The target is the AraC-type arabinose-binding/dimerisation domain-containing protein from Hyellaceae, possibly just one domain of it.

Target sequence: MEQNSLVKLLDFRQHQASHDFVPNPAVISSNLGKTIHLELHRQPEFETIEHQHIMHVIACGVTNTSAPGERFLDGKVCAERRELGDIAIIPAGIAHRCNWKVAAEFGILAVEPALLQQVSLGLVDSDRIELIPQFMNKQDQLIQGIFTTLKNESDRN

Starting binder sequence: MEELSEEERRERSRALNVFAKILNGEDPEERYTEEEVEKLSEEEYEEHEREFLRFLVERNEEFRRLN

Structure prediction before any mutation:
Amino acid sequence: MEQNSLVKLLDFRQHQASHDFVPNPAVISSNLGKTIHLELHRQPEFETIEHQHIMHVIACGVTNTSAPGERFLDGKVCAERRELGDIAIIPAGIAHRCNWKVAAEFGILAVEPALLQQVSLGLVDSDRIELIPQFMNKQDQLIQGIFTTLKNESDRN
Amino acid sequence: MEELSEEERRERSRALNVFAKILNGEDPEERYTEEEVEKLSEEEYEEHEREFLRFLVERNEEFRRLN
Repeated sequence: MEQNSLVKLLDFRQHQASHDFVPNPAVISSNLGKTIHLELHRQPEFETIEHQHIMHVIACGVTNTSAPGERFLDGKVCAERRELGDIAIIPAGIAHRCNWKVAAEFGILAVEPALLQQVSLGLVDSDRIELIPQFMNKQDQLIQGIFTTLKNESDRN
Repeated sequence: MEELSEEERRERSRALNVFAKILNGEDPEERYTEEEVEKLSEEEYEEHEREFLRFLVERNEEFRRLN
């Protein structure tokens, strides 16, 4: 017997899309042009409902304090250590949910799929760029650098 | 040219300085101020965004090719 359920749809193209979804509003919320959105979050211990994104989303650890928890992504569940610079990749249209068992600070980078595909023409061998879902257990220095720079620019005011 | 709100000017200034830092590896020699952002057309601002995205795609493809 199948059970139909509604999956929450988040659209970071909308101002304050995360506002009612997590307990605290984003500490920094910045649109970089029409197609890139960045948020920095400080959240209490929490578990999300199941949801999916209109945009591709990358989550990133942005402090030396880890925020361990579980992520349910693409039909799998994984415990995540979520150390500084660890990233998760949550492609557009993939339903997921996650929790963090202590107060957490993390970054969210969202990218419009159509623009990413458009700018990739002529830069990749295939007709399309494909993102692979990834649990938050592996570091990415470039993504970490983006959030570090965003935070520093925000602090300069 | 359309007038930008104070928040929009600040947001775009931050964005351009983030793009410059990531593309060049260091703070830009001349920072984008809110006044300078006011002088950019929408098309000029969007080209900075596209340049940044191309950089990310190229870095990702170089990494995938080497692995």

Every structure and effect described here is a prediction, and none rests on a binding measurement.

## Round 1: Asn17 and Arg54

The binder substitutions p.Asn17Lys/p.Arg54Asp are predicted to diminish binding sharply. In the parent sequence, our best design so far, Asn17 on the first helix rests against target Glu153, and Arg54 on the third helix lies against target Leu123. The variant cannot be placed reliably. Aspartate may be too short and polar to cover a leucine, but we cannot separate the two changes.

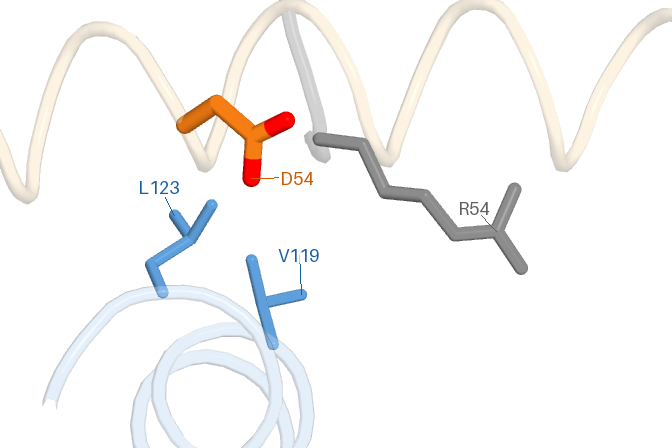
Here is p.Arg54Asp near target Val119 and Leu123, with the old side chain gray, the new one orange and target residues blue. Dashes in these pictures mark polar contacts in a single prediction; the discussion ignores those that don't recur across predictions.

## Round 2: Val18 and Glu61

With p.Val18Thr/p.Glu61Asn, the design comes out behind in the prediction. Binder Val18 normally sits against target Thr149 and Leu150, while loop residue Glu61 touches target Val124. No dependable pose emerges. Threonine keeps valine's shape but brings a hydroxyl to a largely nonpolar contact, which could be part of the cost.

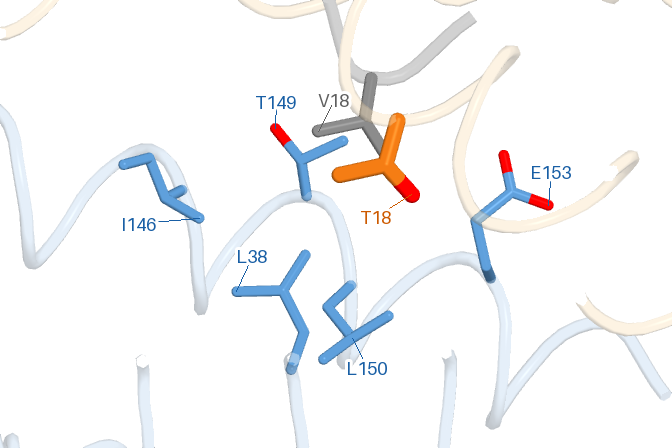
The p.Val18Thr site is shown with target Ile146, Thr149, Leu150 and Glu153.

## Round 3: Arg31

Next, p.Arg31Tyr leaves predicted binding about level, and the parent sequence stays. This binder loop arginine forms a salt bridge with target Glu153, but also lies against the like-charged target Arg156. Tyrosine makes no lasting contact, so perhaps an attraction and a repulsion disappear together.

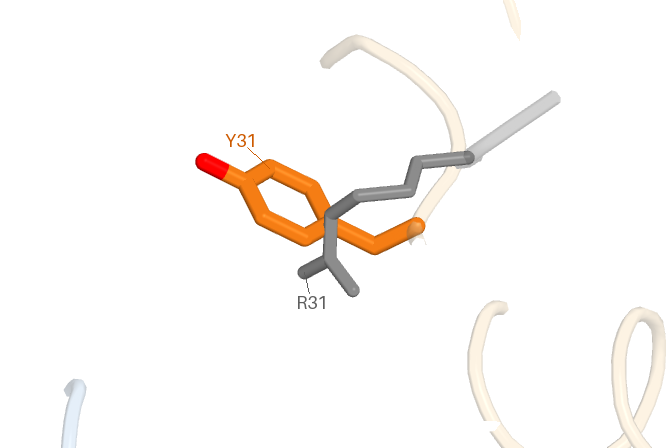
For p.Arg31Tyr, the old binder is laid onto the new pose, with no target residue close enough to draw.

## Round 4: Leu56 and Val57

The pair p.Leu56Tyr/p.Val57Pro falls far behind in the prediction. On the binder's third helix, Leu56 meets target Leu142, and Val57 meets target Ser120 and Leu123. The variant's placement is uncertain. Proline lacks the backbone hydrogen a helix needs, and tyrosine may crowd the leucine's site; either could be responsible.

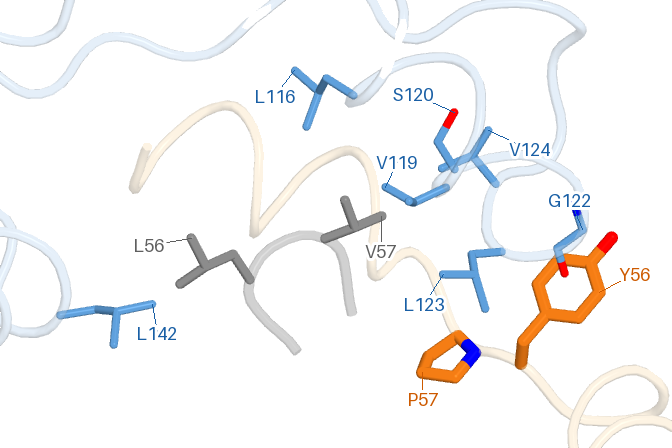
The p.Leu56Tyr/p.Val57Pro variant is overlaid on the earlier pose, near target Ser120, Leu123 and Leu142.

## Round 5: Glu46 and Leu53

We try p.Glu46Gln/p.Leu53Lys, which is predicted to diminish binding greatly. Binder Glu46 pairs with target Lys34, and binder Leu53 nestles among target Ile36, Val111, Leu115 and Val119. The variant finds no convincing pose. Glutamine cannot keep the salt bridge, and lysine would carry a charge into a hydrophobic pocket.

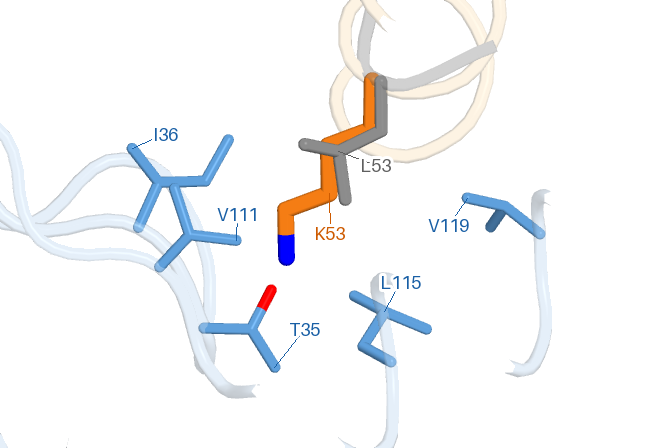
With the variant laid onto the earlier pose, p.Leu53Lys appears among target Ile36, Val111, Leu115 and Val119.

## Round 6: Phe19 and Leu53

The combination p.Phe19Tyr/p.Leu53Lys also comes out far behind in the prediction, again without a trustworthy pose. Binder Phe19, which touches target Leu32 in the parent sequence, acquires a hydroxyl. Lys53 is common to this round and the previous one, making a buried charge the likeliest culprit, though it is never tested alone.

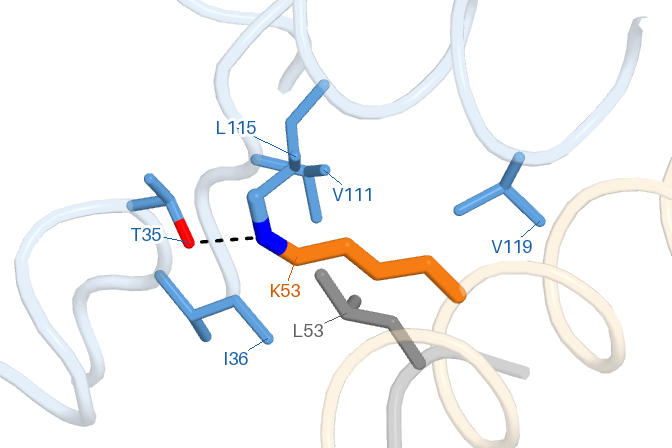
This view shows p.Leu53Lys with target Thr35, Ile36, Val111, Leu115 and Val119.

## Round 7: Asn60

On its own, p.Asn60Ser is predicted to boost binding greatly, and it gives us a new parent sequence. The asparagine, in the loop after the binder's third helix, has no stable partner; serine hydrogen-bonds to target Asp140.

The pose also shifts. Binder Arg14 gains contacts with target Ile28 and the backbone of Ser29, binder Arg50 reaches target Leu115, and binder Glu61 leaves target Val124. The benefit probably reflects this reseating as well as the new bond.

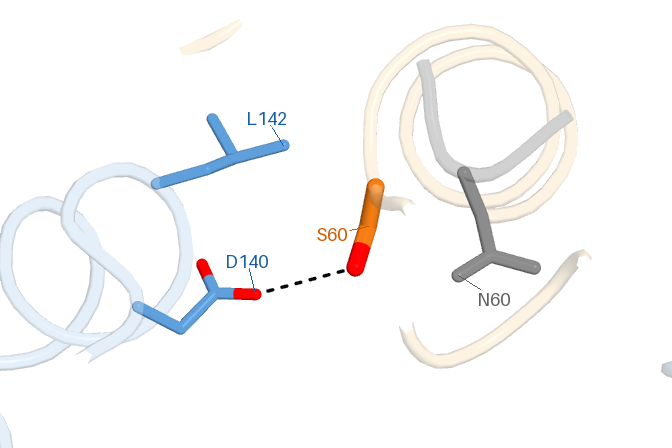
The p.Asn60Ser site is drawn beside target Asp140 and Leu142.

## Round 8: Arg31

Reversing a charge with p.Arg31Glu is predicted to diminish binding. The binder trades its salt bridge to target Glu153 for one to target Arg156. Binder Lys21 picks up Glu153, while binder Asp27 loses both its bridge to Arg156 and its unfavorable closeness to Glu153. These offsetting changes do not clearly explain the decline, and we keep arginine.

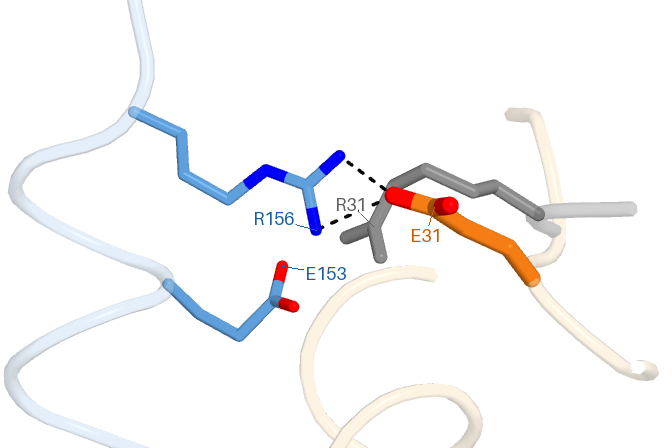
Target Glu153 and Arg156 accompany p.Arg31Glu.

## Round 9: Glu42 and Glu46

The prediction puts p.Glu42Arg/p.Glu46Ser far behind. In the current pose, neither of these third-helix glutamates holds a steady contact with the target, yet the variant cannot be docked with confidence. The contacts offer no explanation; altered overall charge or helix stability is only a guess.

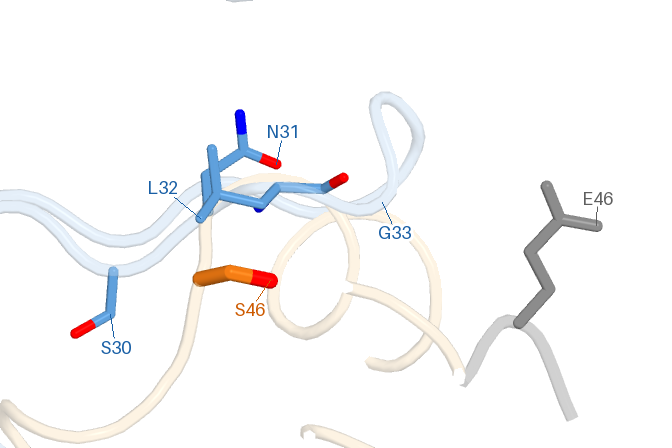
Overlaid on the earlier pose, the variant shows p.Glu46Ser near target Ser30, Asn31, Leu32 and Gly33.

## Round 10: Glu42 and Glu49

A large drop in predicted binding follows p.Glu42Asp/p.Glu49Met. Binder position 42 makes no consistent contact either way. Binder Glu49, however, hydrogen-bonds to target Thr35 and the backbone of Ile36, whereas methionine just leans on target Leu32. Losing that polar anchor is the probable cause.

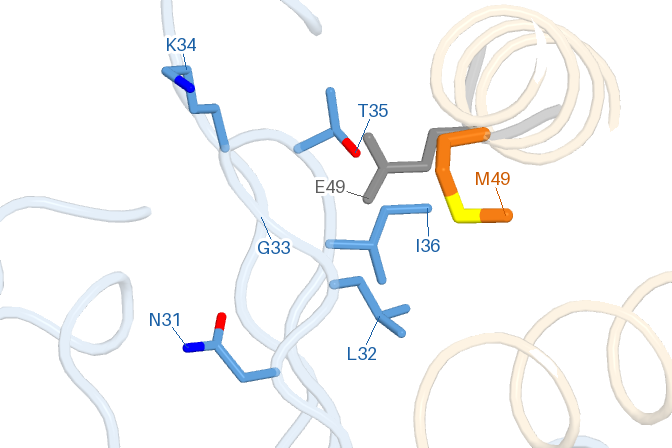
Here p.Glu49Met is shown alongside the target stretch from Asn31 to Ile36.

## Round 11: Glu62 and Leu66

The substitutions p.Glu62Thr/p.Leu66Phe come out ahead in the prediction, and both enter the parent sequence. Binder Glu62 has a salt bridge to target Lys138, but sits close to the negative target Asp140. Threonine instead hydrogen-bonds to Asp140 and nestles against target Ile58, Ile87 and Ile89, which suits both its hydroxyl and its methyl group.

In the binder's terminal strand, Leu66 lies on target Ile129 and Glu130, while phenylalanine only grazes Glu130 and Ile132. Binder Arg54 also gains target Val119. Threonine looks the likelier contributor, but it is not tested separately.

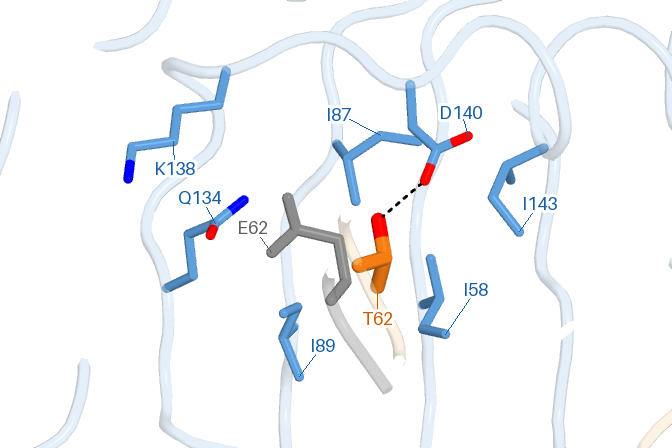
The p.Glu62Thr site appears with target Ile58, Ile87, Ile89, Lys138 and Asp140.

## Round 12: Phe19

The single substitution p.Phe19Leu is predicted to diminish binding severely. The binder's ring now rests on target Ile36, but leucine contacts target Leu32 instead. New contacts, from binder Leu16 to Leu32 and from binder Glu49 to the backbone of target Gly33 and Lys34, do not compensate. The site appears to need the ring's size or shape.

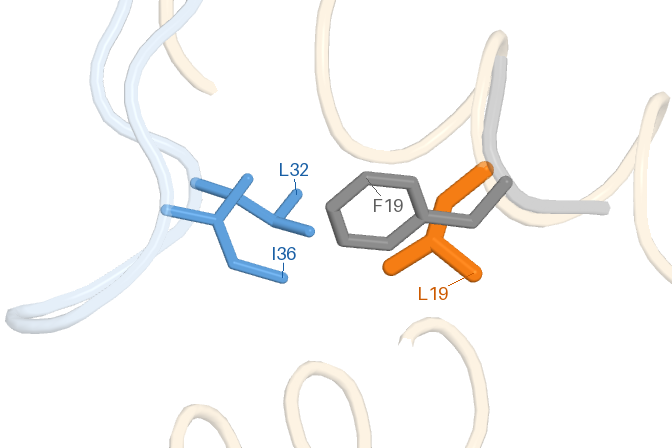
Target Leu32 and Ile36 are drawn with p.Phe19Leu.

## Round 13: Val57 and Glu61

Together, p.Val57Ala/p.Glu61Pro are predicted to boost binding, and we carry both forward. Binder Val57 touches target Val119 and Leu123, whereas alanine sits against target Ile129. Binder Glu61 only brushes target Asp140; proline settles against it, removing a negative charge and perhaps stiffening the loop. Elsewhere, binder Arg12 and Tyr45 reach target Lys34, although the arginine brings a like charge.

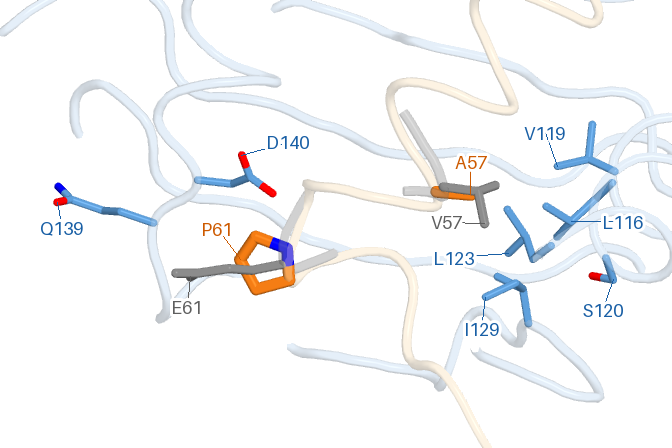
The p.Val57Ala/p.Glu61Pro pair is shown with target Val119, Leu123, Ile129 and Asp140.

## Round 14: Arg14 and Leu53

With p.Arg14Thr/p.Leu53Ile, the prediction is essentially a tie, so neither is kept. Binder Arg14 bonds to the backbone of target Ser29 and lies across Leu150 and Glu153; threonine bonds to target Asn157 instead. Binder Ile53 keeps target Val111, Leu115 and Val119 and exchanges Leu116 for Ile36, a residue that binder Phe52 lets go. The pocket seems to accept another hydrophobic shape.

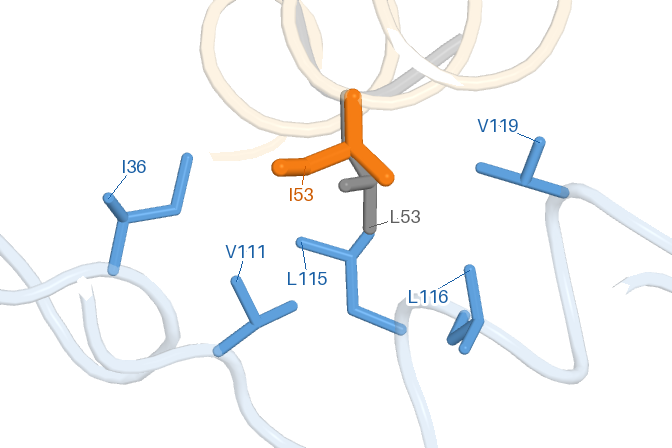
Around p.Leu53Ile are target Ile36, Val111, Leu115, Leu116 and Val119.

## Round 15: Arg14 and Glu29

Predicted binding hardly moves with p.Arg14Thr/p.Glu29Lys, and the parent sequence stands. This time binder Thr14 only skims target Leu150 and Glu153, without arginine's bond to target Ser29. Binder loop position 29 has no regular partner with either charge, which may explain its tolerance.

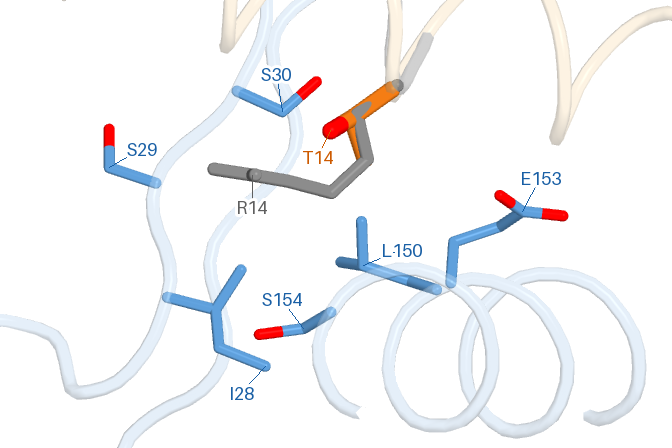
Here p.Arg14Thr is seen with target Ser29, Leu150 and Glu153.

## Round 16: Glu49 and Ser60

The variant p.Glu49Leu/p.Ser60Phe lands far behind in the prediction. Binder Glu49 hydrogen-bonds to target Asn31, Thr35 and the backbone of Thr35 and Ile36; leucine merely touches target Leu32. Binder Phe60 gives up serine's bond to target Asp140, lying against it and target Ile58, Ile87, Ile89 and Ile143. Binder Glu11 also loses its bonds to target Ser30 and Leu32. Extra hydrophobic contact apparently cannot replace these hydrogen bonds, though we cannot apportion the loss.

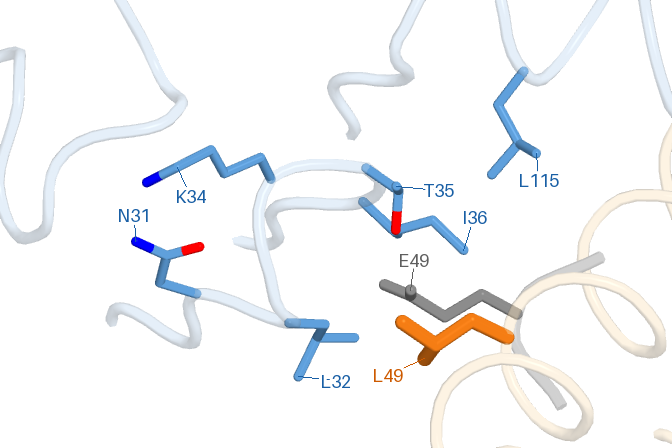
The p.Glu49Leu site is shown with target Asn31, Leu32, Lys34, Thr35 and Ile36.

## Round 17: Phe55 and Ala57

For p.Phe55Tyr/p.Ala57Val, predicted binding is about unchanged, and neither is adopted. Either ring at binder position 55 rests on target Leu142. Binder Val57 retains alanine's contact with target Ile129 and adds Val119. Since restoring valine shows no clear cost here, Pro61 may have supplied more of the gain in round 13.

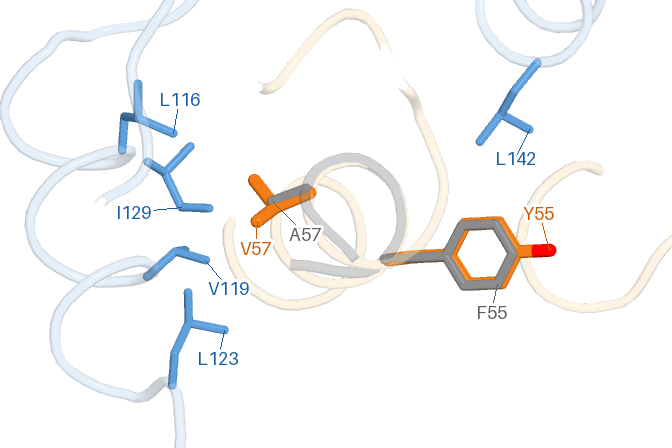
Target Val119, Ile129 and Leu142 are drawn around p.Phe55Tyr/p.Ala57Val.

## Round 18: Phe52 and Arg65

Trimming two side chains with p.Phe52Ala/p.Arg65Gly is predicted to diminish binding. Binder Phe52 spans target Ile36 and Ile146, while alanine scarcely reaches Leu32 and Ile36. Binder Arg65 lies on target Ser126 and Ile129; glycine instead makes backbone hydrogen bonds with target Arg128 and Glu130. Binder Glu7 and Glu11 gain bonds to target His15, but Glu11 loses those to Ser30 and Leu32. The space left by the ring plausibly contributes to the decline.

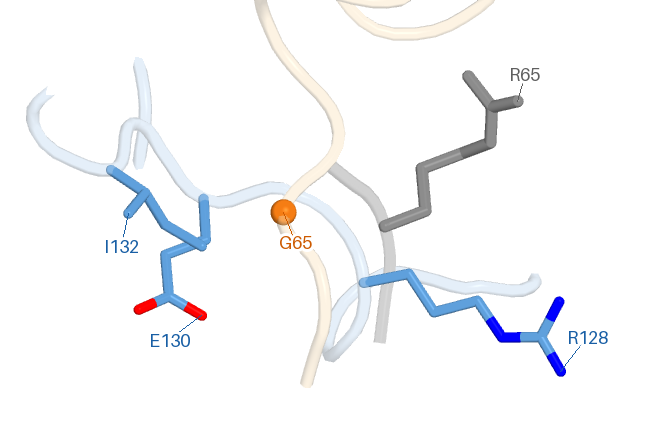
With the old binder laid onto the new pose, p.Arg65Gly appears beside target Arg128, Glu130 and Ile132.

## Round 19: Arg14

Alone, p.Arg14Thr draws roughly level in the prediction and is not retained. The binder again exchanges contacts with target Ser29, Leu150 and Glu153 for a hydrogen bond to target Asn157, and its Glu11 and Ala15 lose contacts with target Ser30 and Asn31, respectively. Arginine therefore seems dispensable, and the partner substitutions in rounds 14 and 15 look close to neutral.

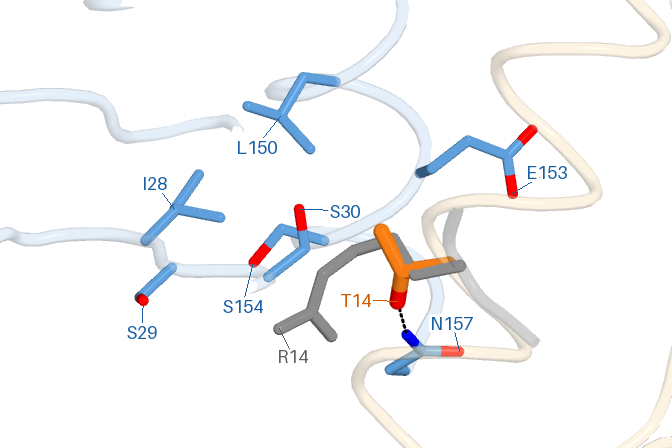
This close-up shows p.Arg14Thr with target Ser29, Leu150, Glu153 and Asn157.

## What this target wants

The best design is the parent sequence from round 13, carrying p.Val57Ala/p.Asn60Ser/p.Glu61Pro/p.Glu62Thr/p.Leu66Phe. It comes out far ahead of the start in the prediction, with a confidently modelled interface.

Final binder sequence: MEELSEEERRERSRALNVFAKILNGEDPEERYTEEEVEKLSEEEYEEHEREFLRFLAERSPTFRRFN

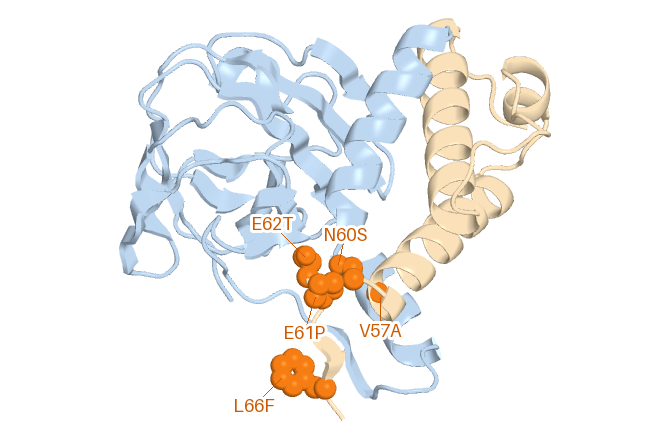
The whole complex shows the target in pale blue, the binder in pale orange and side chains that differ from the start as orange spheres.

The predictions favor a hydrophobic center: binder Phe19 on target Ile36, leucine or isoleucine at 53 among target Val111, Leu115 and Val119, and, on paired evidence, Val18, Phe52 and Leu56 along the target helix from Leu142 to Leu150.

Around it, they favor precise polar anchors. Binder Glu49 grips the target's Asn31 to Ile36 stretch, while the small hydroxyl side chains of Ser60 and Thr62 bond to target Asp140, with Pro61 between them. Beyond that loop, binder Arg64 and Phe66 pair through their backbones with the target strand from Asp127 to Glu130.

Binder positions 14, 29, 55 and 57 tolerate some variation. The predictions argue against leucine at 19 and glutamate at 31 and, less directly, against a charge at 53, hydrophobic replacements at 49 or 60, proline at 57, and replacing Glu42 and Glu46 together.